The target, a YqbF C-terminal domain-containing protein from Bacillaceae, poses a mixed chemical problem. A binder must satisfy the backbone hydrogen bonds of an exposed strand while accommodating the aromatic rings, glycine-rich loop and acidic side chains around it.

Target sequence: MPKVQYKSKEGALHIGGGHFFYPNDPVEVSVEEKEQLLADYGEYLEEVLTPELHTKATLKKLNKEQQEAIIAQFDGDPVTPRNEEERITLILDLQEKKAAE

Starting minibinder, 94 residues: GYSLPNKPRSVRLRSPEFINAVREFLIDFLGGEKELSEEKLNKIEEVEFKVRGNIAEFKVFFEDGTWVLVVVPFKKYPQYFDRVKNIAEKFINQ

In silico complex, binder last:
Amino acid sequence: MPKVQYKSKEGALHIGGGHFFYPNDPVEVSVEEKEQLLADYGEYLEEVLTPELHTKATLKKLNKEQQEAIIAQFDGDPVTPRNEEERITLILDLQEKKAAE
Amino acid sequence: GYSLPNKPRSVRLRSPEFINAVREFLIDFLGGEKELSEEKLNKIEEVEFKVRGNIAEFKVFFEDGTWVLVVVPFKKYPQYFDRVKNIAEKFINQ
Repeated sequence: MPKVQYKSKEGALHIGGGHFFYPNDPVEVSVEEKEQLLADYGEYLEEVLTPELHTKATLKKLNKEQQEAIIAQFDGDPVTPRNEEERITLILDLQEKKAAE
Repeated sequence: GYSLPNKPRSVRLRSPEFINAVREFLIDFLGGEKELSEEKLNKIEEVEFKVRGNIAEFKVFFEDGTWVLVVVPFKKYPQYFDRVKNIAEKFINQ
């Protein structure tokens, strides 16, 4: 689901109806809600884009060194996997844990 | 429709009459919101009020140094247009 937050780095934004937006506090909204909020309040609100997540398909296009760099980026141990399947599994698991934080 | 002149007009005041008018509006508009309770709205130190076209902004500064921006698009809240227009006419000099 898309996310929307207050553009400002301080203060708070109130748009009526008990809706507050705070700096650096993305709120999950439907696609329809996002489009309406940005149309009505685009001067104050911004969409928060989730970084692109790797999939098994995109990871298979990468070489060993690239897969190991991604493991290190997520604070994993790049030498623990014994093969590509283990590297890809580790990357997907680390991504899922990071998204859940 | 529900529109004021597009040229922005604003005022930033500490006067009790202005703050009381804004407080009364905000109590209704915010609907008793927990974070902006009537007790907190009694501690407003200053308000910067801006209007242009079909939108109004109330930047509300509290005695503790924090602030909230309250945004009122008249398209979404036509029921509040006359009240906001009256505040603008009373407190903003041309």

All structures and effects described here come from computation, not experiment.

The binder's fourth strand pairs with the target's strand, Leu69 and Val71 making backbone hydrogen bonds along target Ala12 to His14. The binder's first helix and following loop cover target His14, Gly16 and Phe20, while its strands reach target Tyr41, Glu43 and Tyr44. Each variant mutates the working design, meaning the best binder so far.

## Variant 1: positions 33 and 55

The pair p.Glu33Gln/p.Ile55Phe ranks lower than the starting design. In the loop, Gln33 still rests on target Phe20 and adds Gly18. On the third strand, Phe55 only grazes target Tyr44, which isoleucine packs against. That loss may matter, but the two effects cannot be separated.

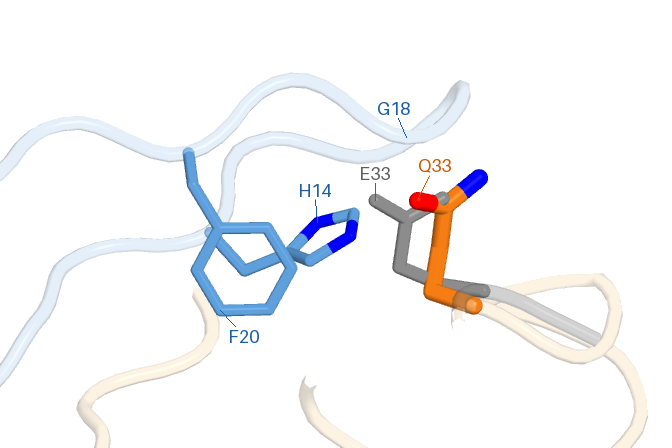
The p.Glu33Gln site, old side chain gray and new orange, with target His14, Gly18 and Phe20 in blue. The close-ups each come from a single predicted structure, whose polar contacts are dashed; the discussion ignores those that don't recur across predictions.

## Variant 2: positions 33 and 55

With p.Glu33Thr/p.Ile55Trp, the design comes out behind in the prediction. Thr33 contacts target Gly18 instead of Phe20, and Trp55 trades packing against target Tyr44 for a hydrogen bond. Binder Glu35 also loses its bond to target Tyr22. Poorer coverage of the aromatic rings is a possible cause.

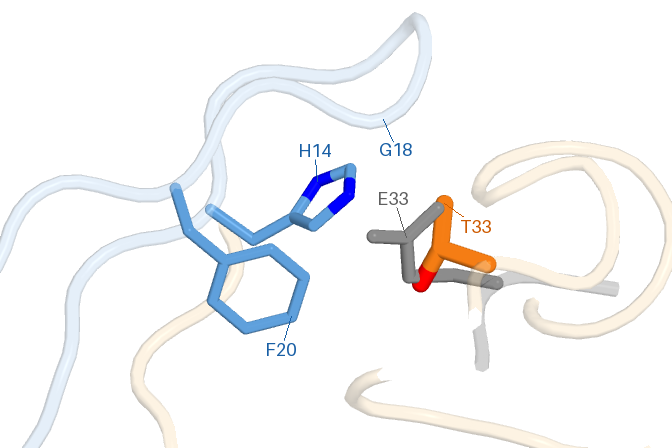
The p.Glu33Thr site with target His14, Gly18 and Phe20.

## Variant 3: position 36

The loop mutation p.Leu36Phe ranks higher and enters the working design. Both side chains lie against target Phe20, but an aromatic ring plausibly offers it a broader surface. Nearby, binder Glu33 leaves that target ring and hydrogen-bonds to the backbone of target Gly18.

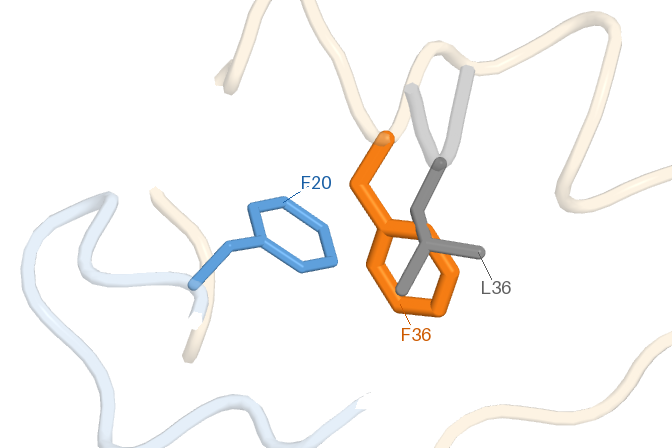
Mutation p.Leu36Phe beside target Phe20.

## Variant 4: position 67

On the fourth strand, p.Trp67Val ranks lower than the working design. The backbone bond to target Ala12 survives, but the smaller valine gives up tryptophan's contact with target Glu10 and Gly11. Binder Val68 also loses its packing against Ala12. A new bond from binder Glu33 to target His14 apparently cannot compensate.

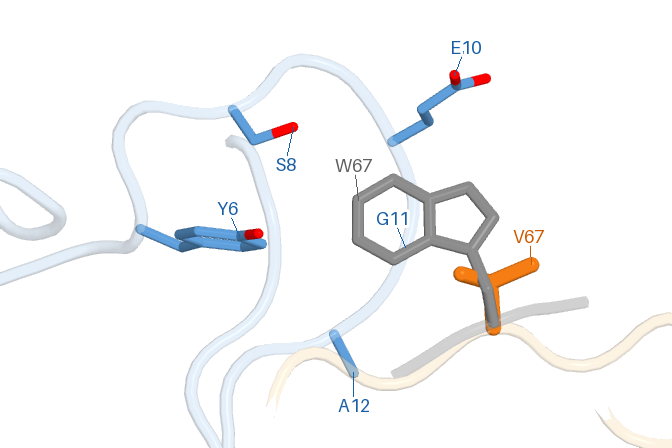
Mutation p.Trp67Val with target Tyr6, Ser8, Glu10, Gly11 and Ala12.

## Variant 5: positions 55 and 76

Introducing p.Ile55Arg/p.Lys76Arg puts the design behind in the prediction. Arg55 forms a salt bridge with target Glu43 and a hydrogen bond to Tyr44, and Arg76, in a loop, does likewise with target Asp40 and Tyr41. However, binder Arg52 loses its bond to target Tyr44. Added polar contacts need not yield a net gain.

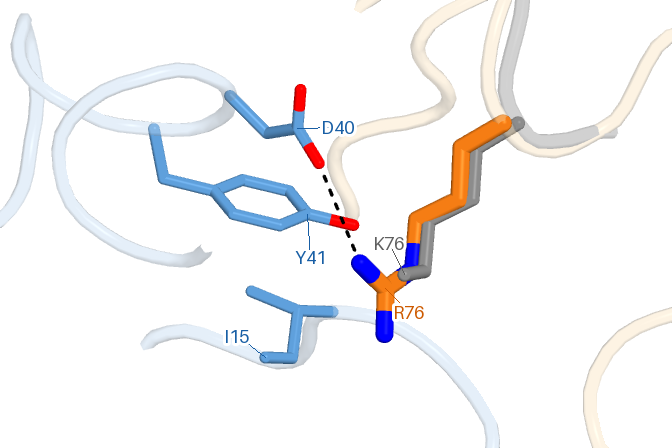
The p.Lys76Arg site with target Ile15, Asp40 and Tyr41.

## Variant 6: positions 29 and 36

The combination p.Phe29Arg/p.Phe36Lys ranks about level, so the working design keeps both phenylalanines. In the first helix, Arg29 only brushes target Ile15 and Gly16, and Lys36 lets go of target Phe20. Binder Glu33 and Glu35 lose contacts too. Binder Lys76 gains a salt bridge to target Asp40, but the contacts do not fully explain the tie.

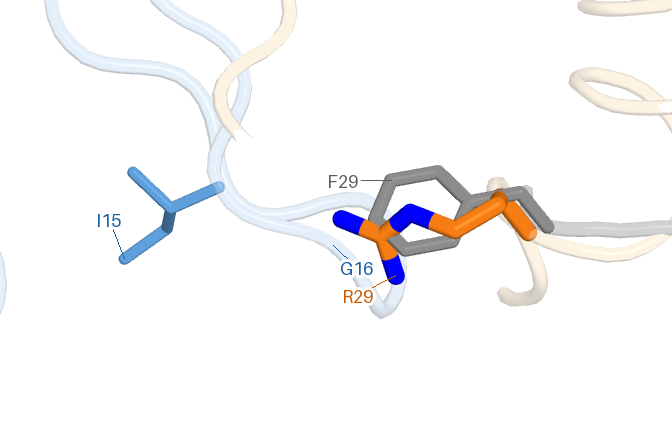
Mutation p.Phe29Arg beside target Ile15 and Gly16.

## Variant 7: positions 57 and 76

With p.Glu57Pro/p.Lys76Leu, the design ranks far lower. Beforehand, Glu57 on the third strand hydrogen-bonds to and lies against target Tyr44, while Lys76 touches target Tyr41. Afterward, the binder cannot be placed reliably. Proline may disrupt the strand, although this pair does not isolate its effect.

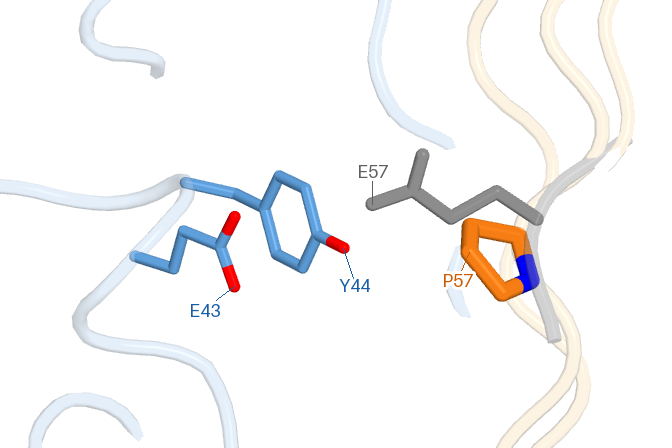
The p.Glu57Pro site with target Glu43 and Tyr44.

## Variant 8: position 55

Alone, p.Ile55Arg comes out behind in the prediction. Arginine bonds to target Glu43 and Tyr44 but gives up isoleucine's packing. Binder Arg52 again loses its hydrogen bond, suggesting that the two arginines compete for the same partners. Binder Val71 and Lys76 also lose contact with target Leu13 and Tyr41, respectively.

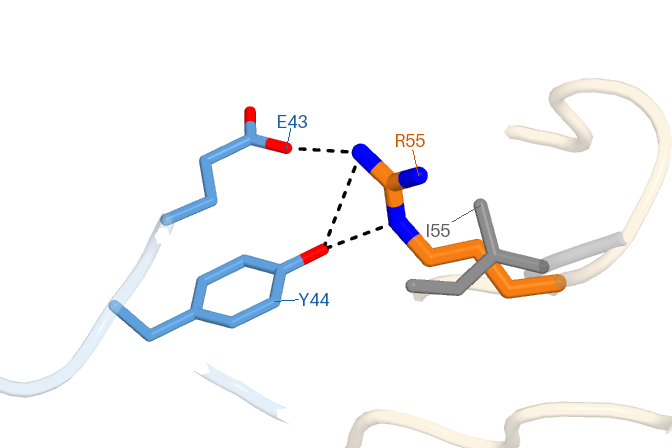
Mutation p.Ile55Arg beside target Glu43 and Tyr44.

## Variant 9: position 76

By itself, p.Lys76Arg leaves the ranking essentially unchanged and is not kept. Arginine adds a hydrogen bond to target Tyr41, and both it and binder Lys75 form salt bridges with target Asp40. The cost of stripping water from these charges may cancel the benefit. This points to Arg55 as the liability in variant 5.

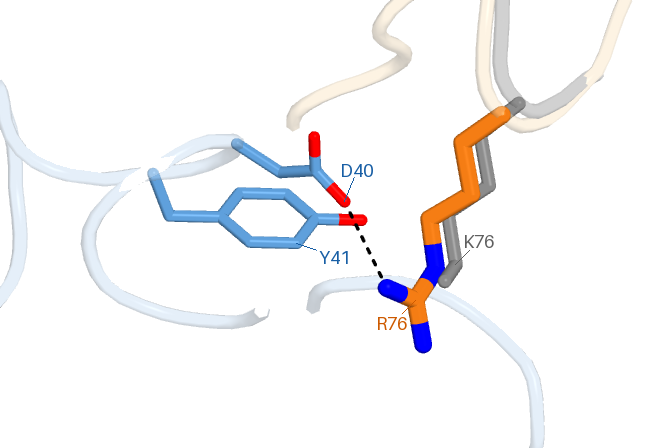
Mutation p.Lys76Arg with target Asp40 and Tyr41.

## Variant 10: positions 33 and 35

The double charge reversal p.Glu33Lys/p.Glu35Arg comes out about even and is set aside. The glutamates' contacts with target Gly18 and Phe20 give way to glancing contact with Gly18. These two loop side chains therefore seem to contribute little overall.

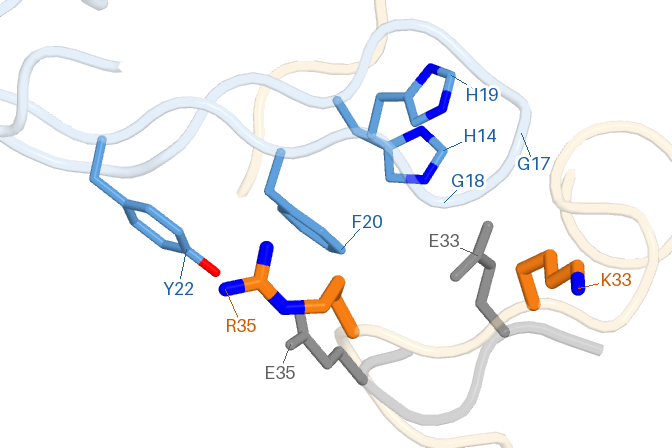
Mutations p.Glu33Lys/p.Glu35Arg with target His14, Gly17, Gly18, His19, Phe20 and Tyr22.

## Variant 11: positions 33 and 69

Together, p.Glu33Lys/p.Leu69Gln rank lower. Lys33 loses hold of target Gly18. Gln69 keeps leucine's backbone bonds and its packing against target Leu13 and Tyr44, and adds a hydrogen bond to target Tyr6. A polar amide may be costly in this hydrophobic spot, though it is not tested alone.

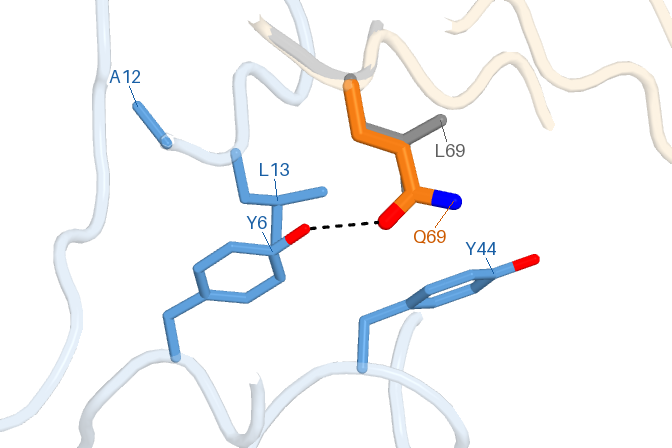
The p.Leu69Gln site with target Tyr6, Ala12, Leu13 and Tyr44.

## Variant 12: position 57

On its own, p.Glu57Pro falls far behind in the prediction. Again no reliable complex emerges, so proline suffices to explain variant 7. It removes the carboxylate that bonds to target Tyr44 and lacks the backbone NH used in sheet pairing, and either could matter.

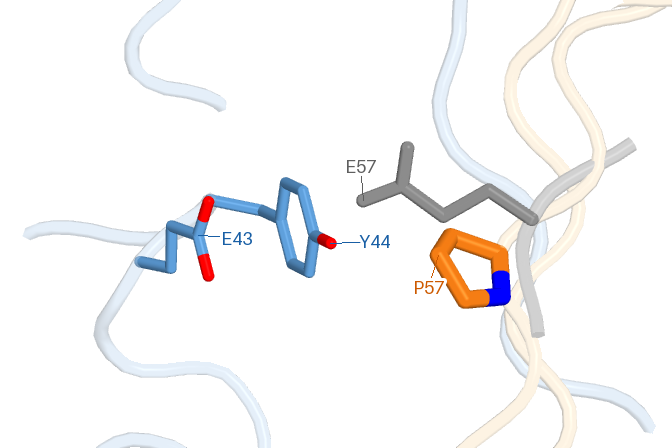
Mutation p.Glu57Pro beside target Glu43 and Tyr44.

## Variant 13: position 69

The isomer swap p.Leu69Ile ranks far lower. Backbone bonds to target Ala12 and His14 persist, as does contact with Leu13, but packing against target Tyr44 disappears. Isoleucine branches closer to the backbone and probably cannot fill the same space, so hydrophobicity alone appears insufficient.

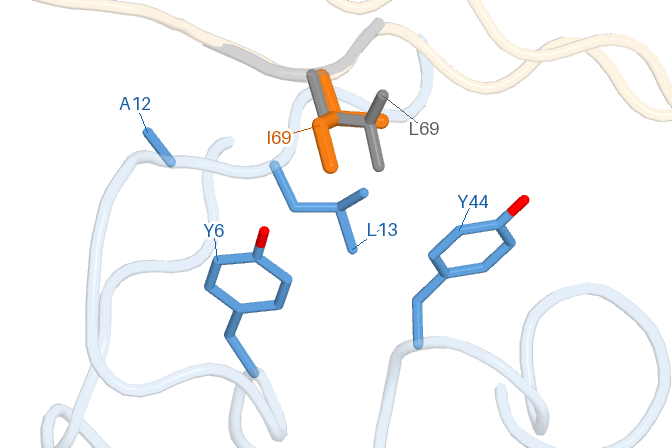
Mutation p.Leu69Ile with target Tyr6, Ala12, Leu13 and Tyr44.

## Variant 14: positions 55 and 57

The aromatic pair p.Ile55Trp/p.Glu57Tyr comes out far behind in the prediction. Both original residues lie against target Tyr44, and two bulky rings may crowd it. With no trustworthy placement of the binder, there are no new contacts to check that idea against.

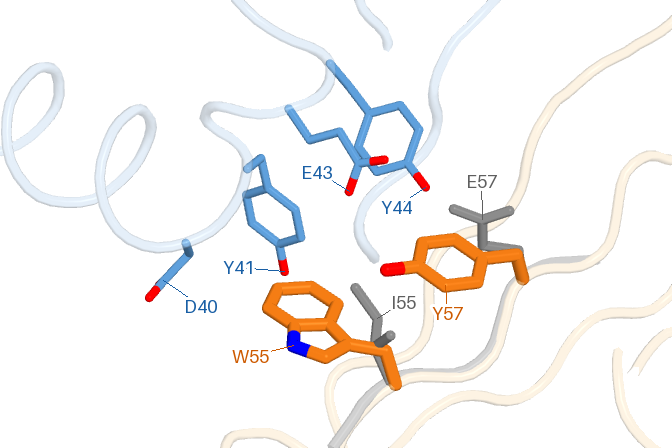
Mutations p.Ile55Trp/p.Glu57Tyr with target Asp40, Tyr41, Glu43 and Tyr44.

## Variant 15: position 57

Shortened by p.Glu57Asp, the acidic side chain gives a design that ranks far lower. Aspartate still hydrogen-bonds to target Tyr44 and avoids the like charge of target Glu43, but no longer packs against the tyrosine. Binder Val68 also loses target Phe20. Glutamate's extra methylene seems to supply important reach and packing.

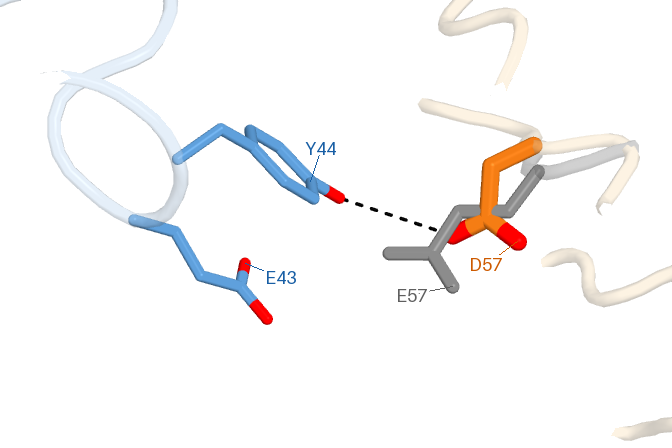
Mutation p.Glu57Asp beside target Glu43 and Tyr44.

## Variant 16: positions 67 and 70

On the fourth strand, p.Trp67Val/p.Val70Thr comes out ahead in the prediction, and both mutations join the working design. Val67 sheds the same packing as before. Where Val70 only skims target His14, Thr70 packs against it and hydrogen-bonds to it, and binder Phe29 now touches it too. Since Val67 alone ranks lower, the gain likely comes from threonine, which offers a hydroxyl on a valine-like frame.

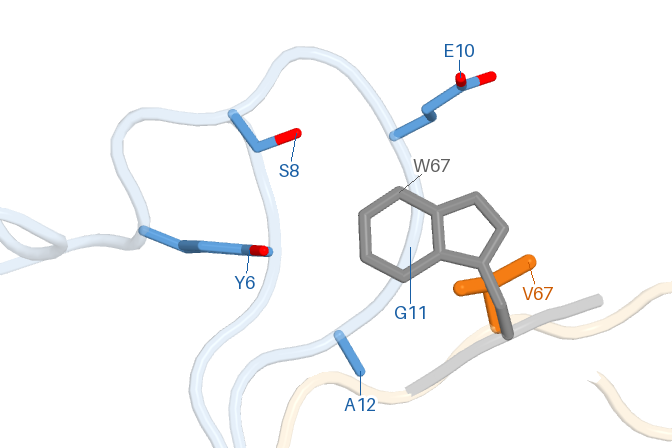
The p.Trp67Val site with target Tyr6, Ser8, Glu10, Gly11 and Ala12.

## Variant 17: positions 52 and 68

With p.Arg52His/p.Val68Ile, the ranking holds roughly steady, and neither mutation is kept. On the second strand, His52 loses arginine's bonds to target Glu43 and Tyr44, and binder Ile55 slips off that tyrosine. Ile68 makes firmer contact with target Phe20 than valine does, so gains and losses may cancel.

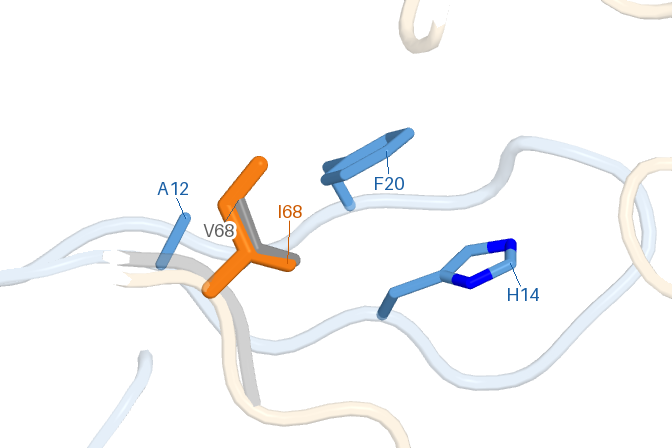
Mutation p.Val68Ile with target Ala12, His14 and Phe20.

## Variant 18: position 33

The mutation p.Glu33Asp roughly ties with the working design and is not carried forward. The shorter side chain loses contact with target Gly18 at no evident cost, further suggesting that this position is peripheral.

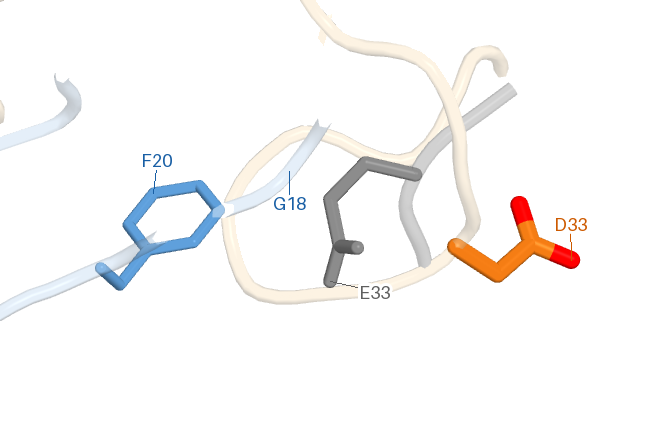
Mutation p.Glu33Asp beside target Gly18 and Phe20.

## Variant 19: position 73

In the fourth strand, p.Pro73Asn ranks higher and is adopted. Asparagine preserves proline's packing against target Tyr41 and adds a hydrogen bond to the backbone of target Asp40, a plausible source of the gain. Binder Lys76 shifts from target Tyr41 to Asp40, binder Tyr77 trades its bond to target Ile15 for contact with Gly16, and binder Ile55 leaves target Tyr44.

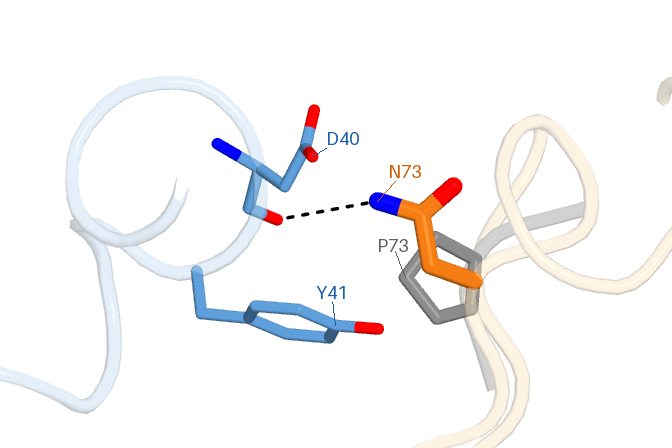
Mutation p.Pro73Asn with target Asp40 and Tyr41.

## What the predictions favor

The best design carries p.Leu36Phe/p.Trp67Val/p.Val70Thr/p.Pro73Asn. It ranks far higher than the start, and its interface is predicted with confidence.

Final sequence: GYSLPNKPRSVRLRSPEFINAVREFLIDFLGGEKEFSEEKLNKIEEVEFKVRGNIAEFKVFFEDGTVVLTVVNFKKYPQYFDRVKNIAEKFINQ

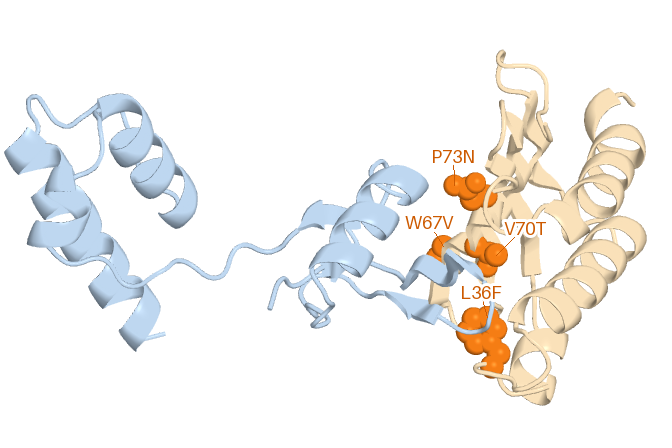
The final complex, with the target pale blue, the binder pale orange and side chains that differ from the start as orange spheres.

The predictions favor a binder that pairs its backbone with target Ala12 and His14 through positions 67, 69 and 71, and fits closely around target Tyr44. That fit appears to need leucine at 69 and glutamate at 57, since even their close relatives rank far lower. Around this core, the favored binder residues are an aromatic at 36 for target Phe20, threonine at 70 for target His14 (tested only with Val67), and asparagine at 73 for the backbone of target Asp40.

Binder positions 33 and 35 appear tolerant, and extra salt bridges to the target's acidic residues bring no predicted advantage in themselves. The predictions disfavor proline or a shorter acid at 57, isoleucine at 69, arginine at 55, and valine at 67 on its own. Large rings at 55 or 57 and glutamine at 69 are also suspect, though that evidence comes only from paired mutations.